Side-chain changes in a minibinder against RcdA

The binder covered a helical surface of RcdA (regulator of CtrA degradation) from Sphingomonadaceae, where a strip of leucine, methionine and alanine side chains ran between polar and charged residues.

Target sequence: MAEGAKELKLTTRLIDALYTEAMLLADEARAYFDERGAQDRETLAPAMQVAFSCEALKATTRLMQVLAWLLNRRATEVGELTADAPSGTLGEAPESDADLVATLPPVAREMIEATIDLYERARRIDRGIGPQVPPDSPAHGLFHRLERSFRAGEPQQP

Starting binder, 64 residues: MSERFKEFSERFESEDGDLDSYIVPKFSFVREVIEVADEEDPQEALEFLEFGRKKFVKVFDTFE

Structure prediction before any mutation:
Amino acid sequence: MAEGAKELKLTTRLIDALYTEAMLLADEARAYFDERGAQDRETLAPAMQVAFSCEALKATTRLMQVLAWLLNRRATEVGELTADAPSGTLGEAPESDADLVATLPPVAREMIEATIDLYERARRIDRGIGPQVPPDSPAHGLFHRLERSFRAGEPQQP
Amino acid sequence: MSERFKEFSERFESEDGDLDSYIVPKFSFVREVIEVADEEDPQEALEFLEFGRKKFVKVFDTFE
């Protein structure tokens, strides 16, 4: 059985699932914050209203970053190349104070925590997956080109 | 593509700049990026995402 091909197929399915989750989460969060979230925010003390808004905006940034990463992976999986070159660095997300998030209204907390989880799942895939390292195929040259691009050629910095 | 930007920029500007007023437009923008990727291709969606990120960076990029 071709284990490398099976793991590549699994990674593609994971990316598709994250993509669907990102879309669903964005829709749910938009609906919540557009209506009930505004009401929930108004019940909070002023400092917490600011925290509520800041954490919600951080959640959107997490979604944008994950989405950029997912799109690069999908474009690369279509066979163009550089599976890791444009997205090999799912960078640092905005950080949240877990104690603060825990005090937010329940639905807001759930949405924010879901974006944190989604980001961490994407990072695990970004860091931990390299199942297509068959040593001799030009098809795996895509993977090796990513390694060469990141380590050798040009200055690679944020 | 620029029409999608216009729609989000319009909502962005019409909300008066209060921090809370950007939450819904940013989540809607995420959804629009996905729709572009599904309807056109991932490269178009990345370009759309980059323009939207620039619009929001002025207000939110390194927020808190």

The binder's second helix laid I23, F27, V30 and I34 along this strip, and its third helix added L46, L49, F56 and F60. All structures and effects on binding were a prediction model's estimates, presumably reasonable but not measured.

Given D20->E and I34->L, the binder was predicted to bind worse. D20 had formed a salt bridge with target R41, and I34 had rested against target Y19, M23 and L67. The candidate could not be placed reliably, leaving the cause unresolved.

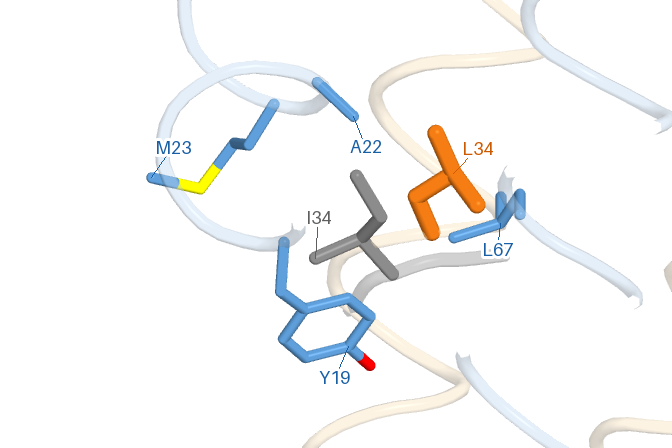
I34->L overlaid on the earlier pose near target Y19, M23 and L67, with the old side chain gray, the new one orange and target residues blue. These views use one predicted model apiece and draw its polar contacts as dashes; a bond that most other predictions lack is treated as absent in the text.

After R11->K, I23->L and S28->H, predicted affinity was about the same, and the starting design remained the current lead. L23 kept target F33, A56 and L57 but lost S53, while H28 hydrogen-bonded to target D34, possibly in compensation. Neither residue at position 11 made lasting contact.

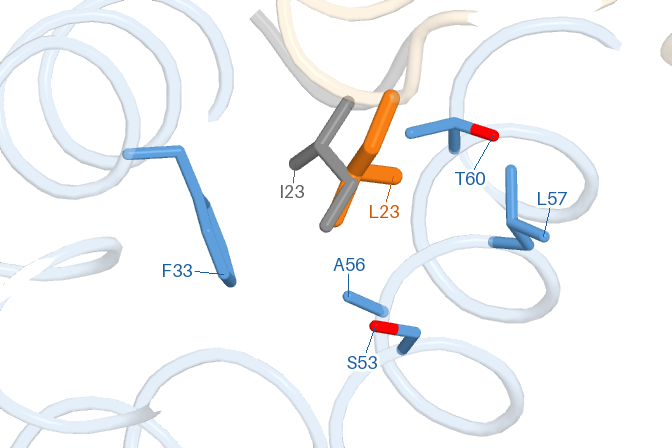
I23->L beside target F33, S53, A56 and L57.

Computed affinity after L19->V, I34->F and P42->M stood below that of the current lead. L19 had touched target S53 and L57, and P42 target A75. No dependable pose emerged, but a second setback involving I34 suggested that isoleucine's shape mattered.

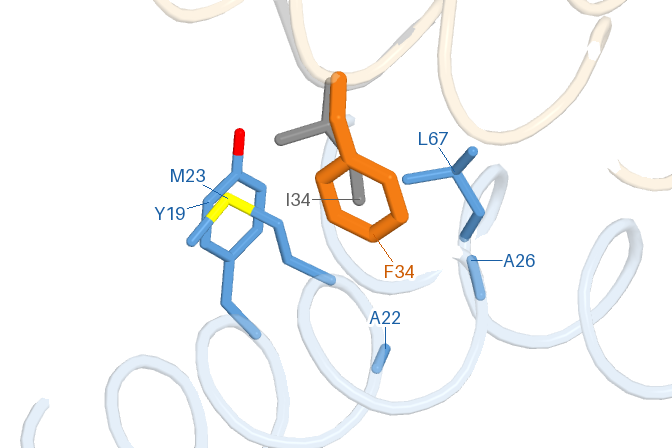
I34->F beside target Y19, M23 and L67.

With V24->K, I34->L and D38->R, the binder was expected to bind worse. V24 had lain against target F33 and D34, while D38 had grazed target Y19 and R74. The new contacts were uncertain, though the loss of I34 was again a suspect.

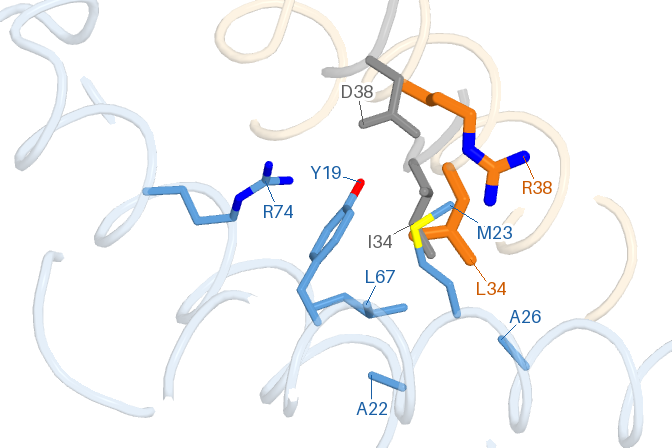
I34->L and D38->R near target Y19, M23, L67 and R74.

After A37->L, F60->M and E64->A, modelled affinity was lower. F60 had covered target L57, A37 had skimmed target Y19 and L71, and E64 had lacked a steady partner. Without a trustworthy complex, the contacts offered no explanation.

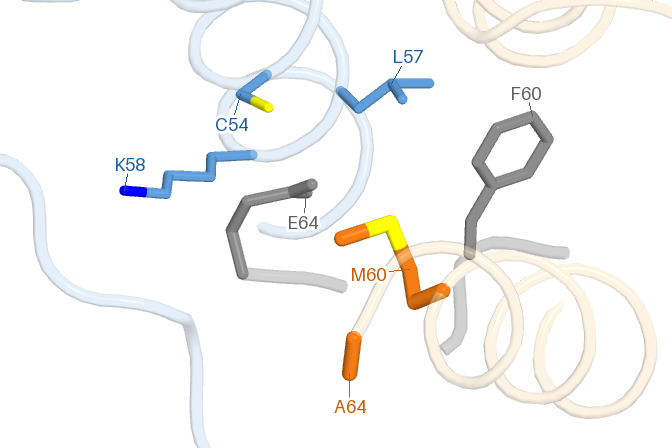
F60->M and E64->A near target C54, L57 and K58.

Predicted affinity after R11->K, I23->V and S28->R stood above that of the current lead, and all three mutations were kept. The smaller V23 retained target F33, S53, A56 and L57, while R28, longer than serine and positively charged, formed a salt bridge with target D34. Binder D20 also gained a hydrogen bond to target S53. Because K11 had appeared in a neutral candidate, the benefit probably came from position 23, 28 or both.

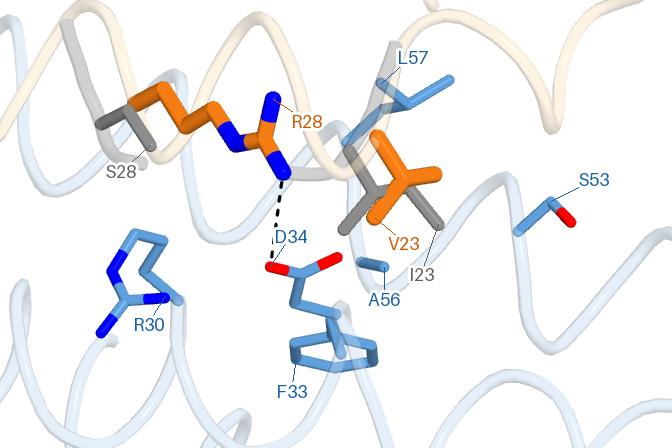
I23->V and S28->R beside target R30, F33, D34 and L57.

Given V24->T, D38->G and A45->F, the binder was predicted to bind far worse. V24 had met target D34, and A45 target L71. The candidate had no clear placement; glycine may have loosened the helix, or phenylalanine crowded its surroundings.

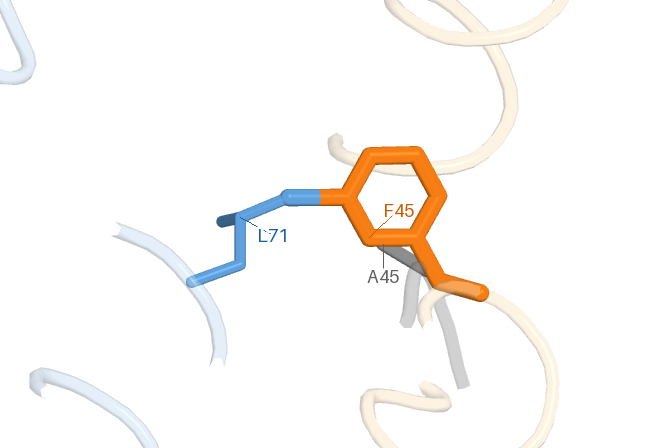
A45->F beside target L71.

After V24->K and F60->I, computed affinity was far lower. In the current lead, these positions touched target D34 and M64, respectively. Lysine might have paired with that aspartate, but no reliable pose supported this, and replacing V24 had now repeatedly accompanied a loss.

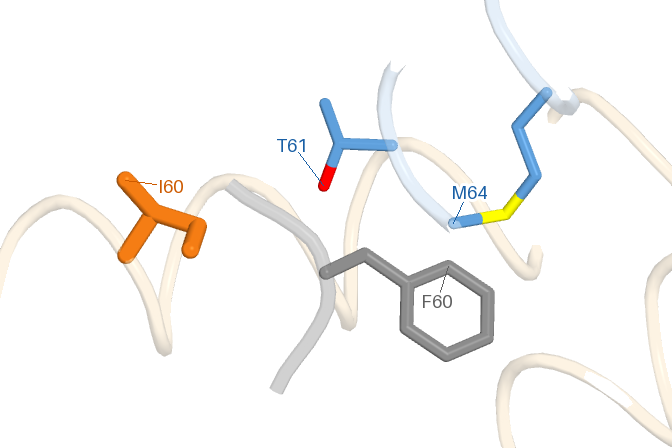
F60->I overlaid on the earlier pose near target T61 and M64.

Modelled affinity after K26->S and V30->I exceeded that of the current lead, and both mutations were carried forward. S26 stayed against target T60 but gave up lysine's hydrogen bond to it and contact with target L57. Where V30 had reached only target M64, I30 also reached T60 and L63, suggesting that its extra carbon filled the hydrophobic strip better, although the two mutations were not separated.

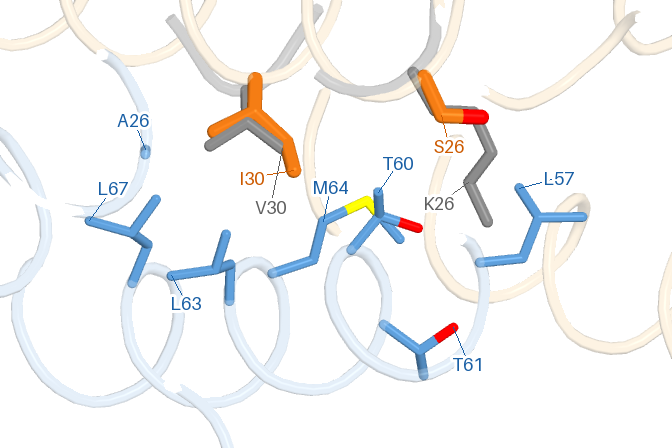
K26->S and V30->I beside target L57, T60, L63 and M64.

With A37->Y, Q43->L and G52->T, the binder was expected to bind far worse. Y37 kept alanine's contact with target L71, hydrogen-bonded to its backbone and reached target R74. L43 met target L81, while T52 had no steady partner. Binder L46 lost target A68 and binder F56 lost target T60, so the added bulk may have disturbed the fit elsewhere.

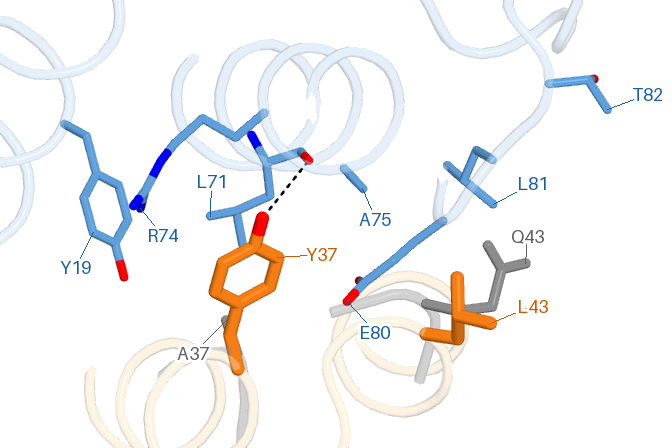
A37->Y and Q43->L near target L71, R74 and L81.

After L19->V, R31->P and G52->D, predicted affinity was far lower. L19 had covered target S53, C54 and L57, R31 had lain against target R30, and G52 had brushed target M64. The pose became uncertain. Proline within a helix and a charge beside the hydrophobic strip were both plausible liabilities.

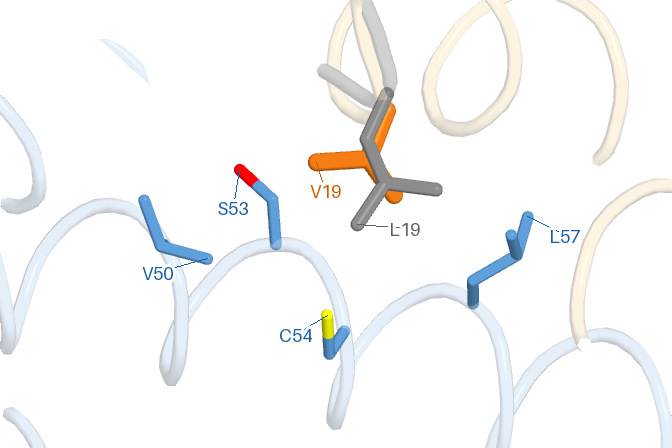
L19->V beside target S53, C54 and L57.

Computed affinity after D20->E, F56->V and F60->I stood far above that of the current lead, which this candidate replaced. E20 preserved the salt bridge to target R41 and the hydrogen bond to target S53. Position 56 shifted from target T60 and M64 to L57, I60 kept target L57 and K58, and binder E64 gained a salt bridge with that lysine. Smaller branched side chains may have let the third helix settle more closely. E20 and I60 had each appeared in losing candidates, so their effects may have depended on context or been masked.

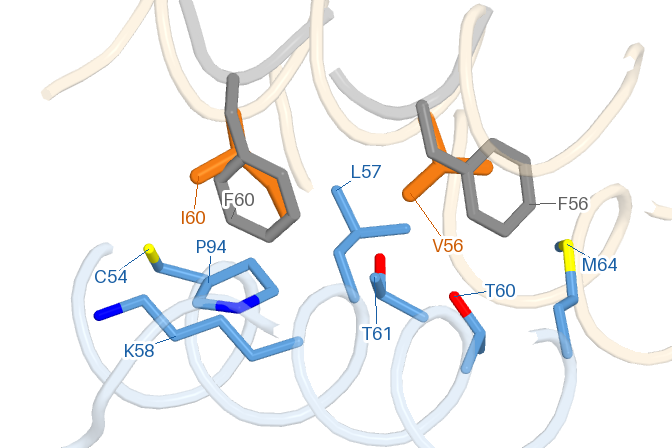
F56->V and F60->I near target L57, K58, T60 and M64.

Given L19->K, A45->F and R53->H, the binder was predicted to bind worse. K19 lost target S53, and F45 made no lasting contact where alanine had grazed target L71. H53 kept target M64 and Q65 and added hydrogen bonds to target Q65 and the E92 backbone, apparently without offsetting the other changes.

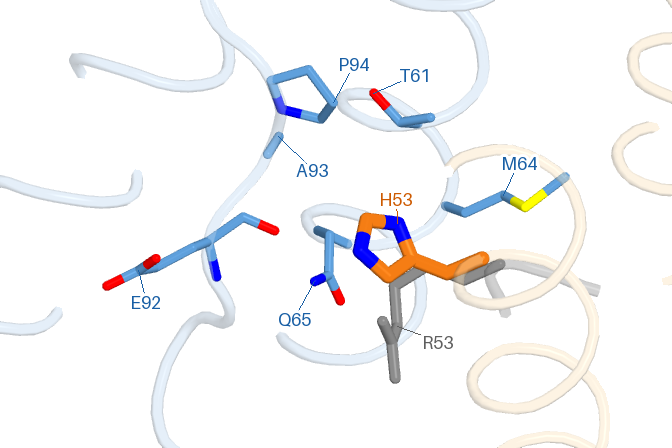
R53->H beside target T61, M64, Q65 and E92.

After V23->L and A37->M, modelled affinity was far lower. L23 lost valine's contacts with target F33 and S53, while M37 reached target Y19 as well as L71. Leucine had been tolerated at position 23 earlier, whereas every enlargement of A37 had accompanied a loss, but either mutation could have contributed.

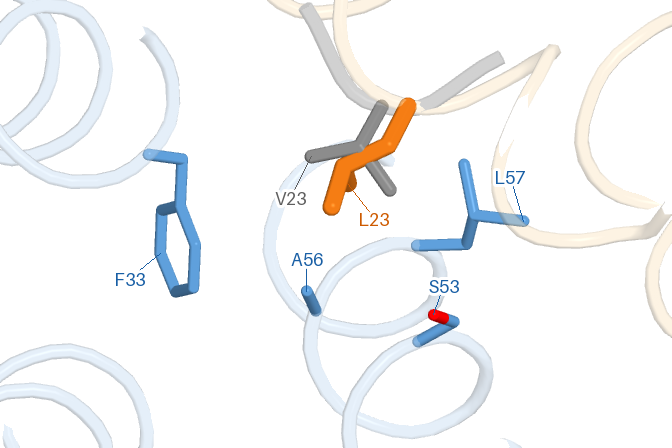
V23->L beside target F33, S53, A56 and L57.

Predicted affinity after R31->S, D38->K and L46->M stood about level with that of the current lead, which was retained. S31 replaced a like-charge encounter with target R30 by a hydrogen bond, K38 lost aspartate's hydrogen bond to target Y19, and M46 traded target A68 for P86. These effects may have cancelled.

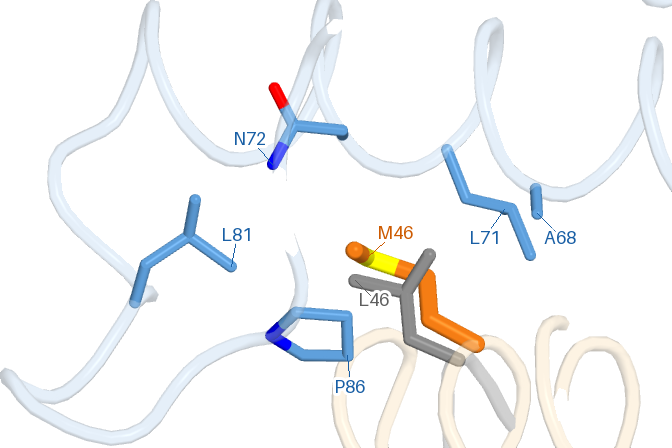
L46->M near target A68, L71, N72 and P86.

With I30->Y, I60->S and E64->D, the binder was expected to bind worse. Y30 hydrogen-bonded to target T60 and newly reached target A26 and L67, but binder I34 lost its contact with that leucine. S60 only brushed target L57, and the shorter D64 no longer paired with target K58, suggesting a loosened end of the third helix.

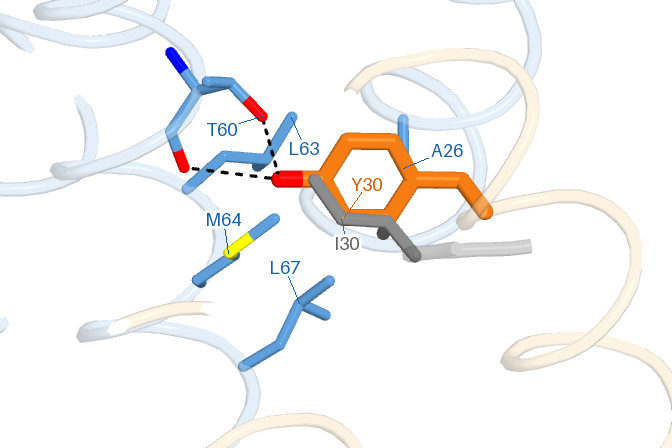
I30->Y beside target A26, T60, L63, M64 and L67.

The best design combined R11->K, D20->E, I23->V, K26->S, S28->R, V30->I, F56->V and F60->I. It had a confidently modelled interface and was predicted to bind far better than the start.

Final sequence: MSERFKEFSEKFESEDGDLESYVVPSFRFIREVIEVADEEDPQEALEFLEFGRKKVVKVIDTFE

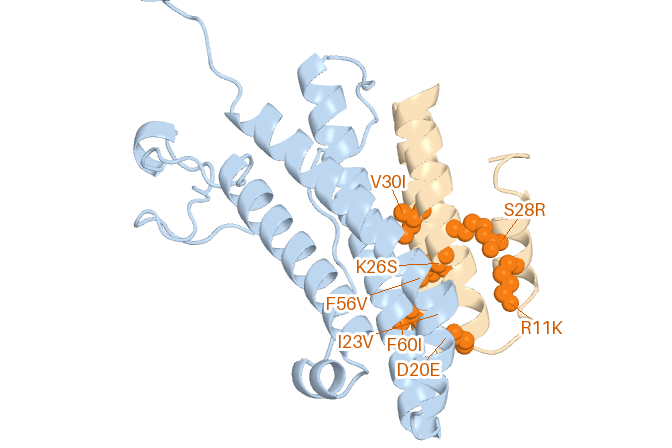
The final complex, with the target pale blue, the binder pale orange and side chains differing from the start as orange spheres.

Although no mutation was tested alone, the predictions favored medium-sized aliphatic side chains along the hydrophobic strip: binder L19, V23, V56 and I60 around target L57, binder I30 against target L63 and M64, and binder I34 against target M23 and L67. The unchanged binder F27 and L49 supplied further packing. At the edge, they favored acidic residues with enough reach, binder E20 for target R41 and binder E64 for target K58; binder R28 was less certain, as its salt bridge did not persist. They disfavored candidates that replaced binder L19, V24 or I34, enlarged A37 or A45, or put proline or glycine into the second helix.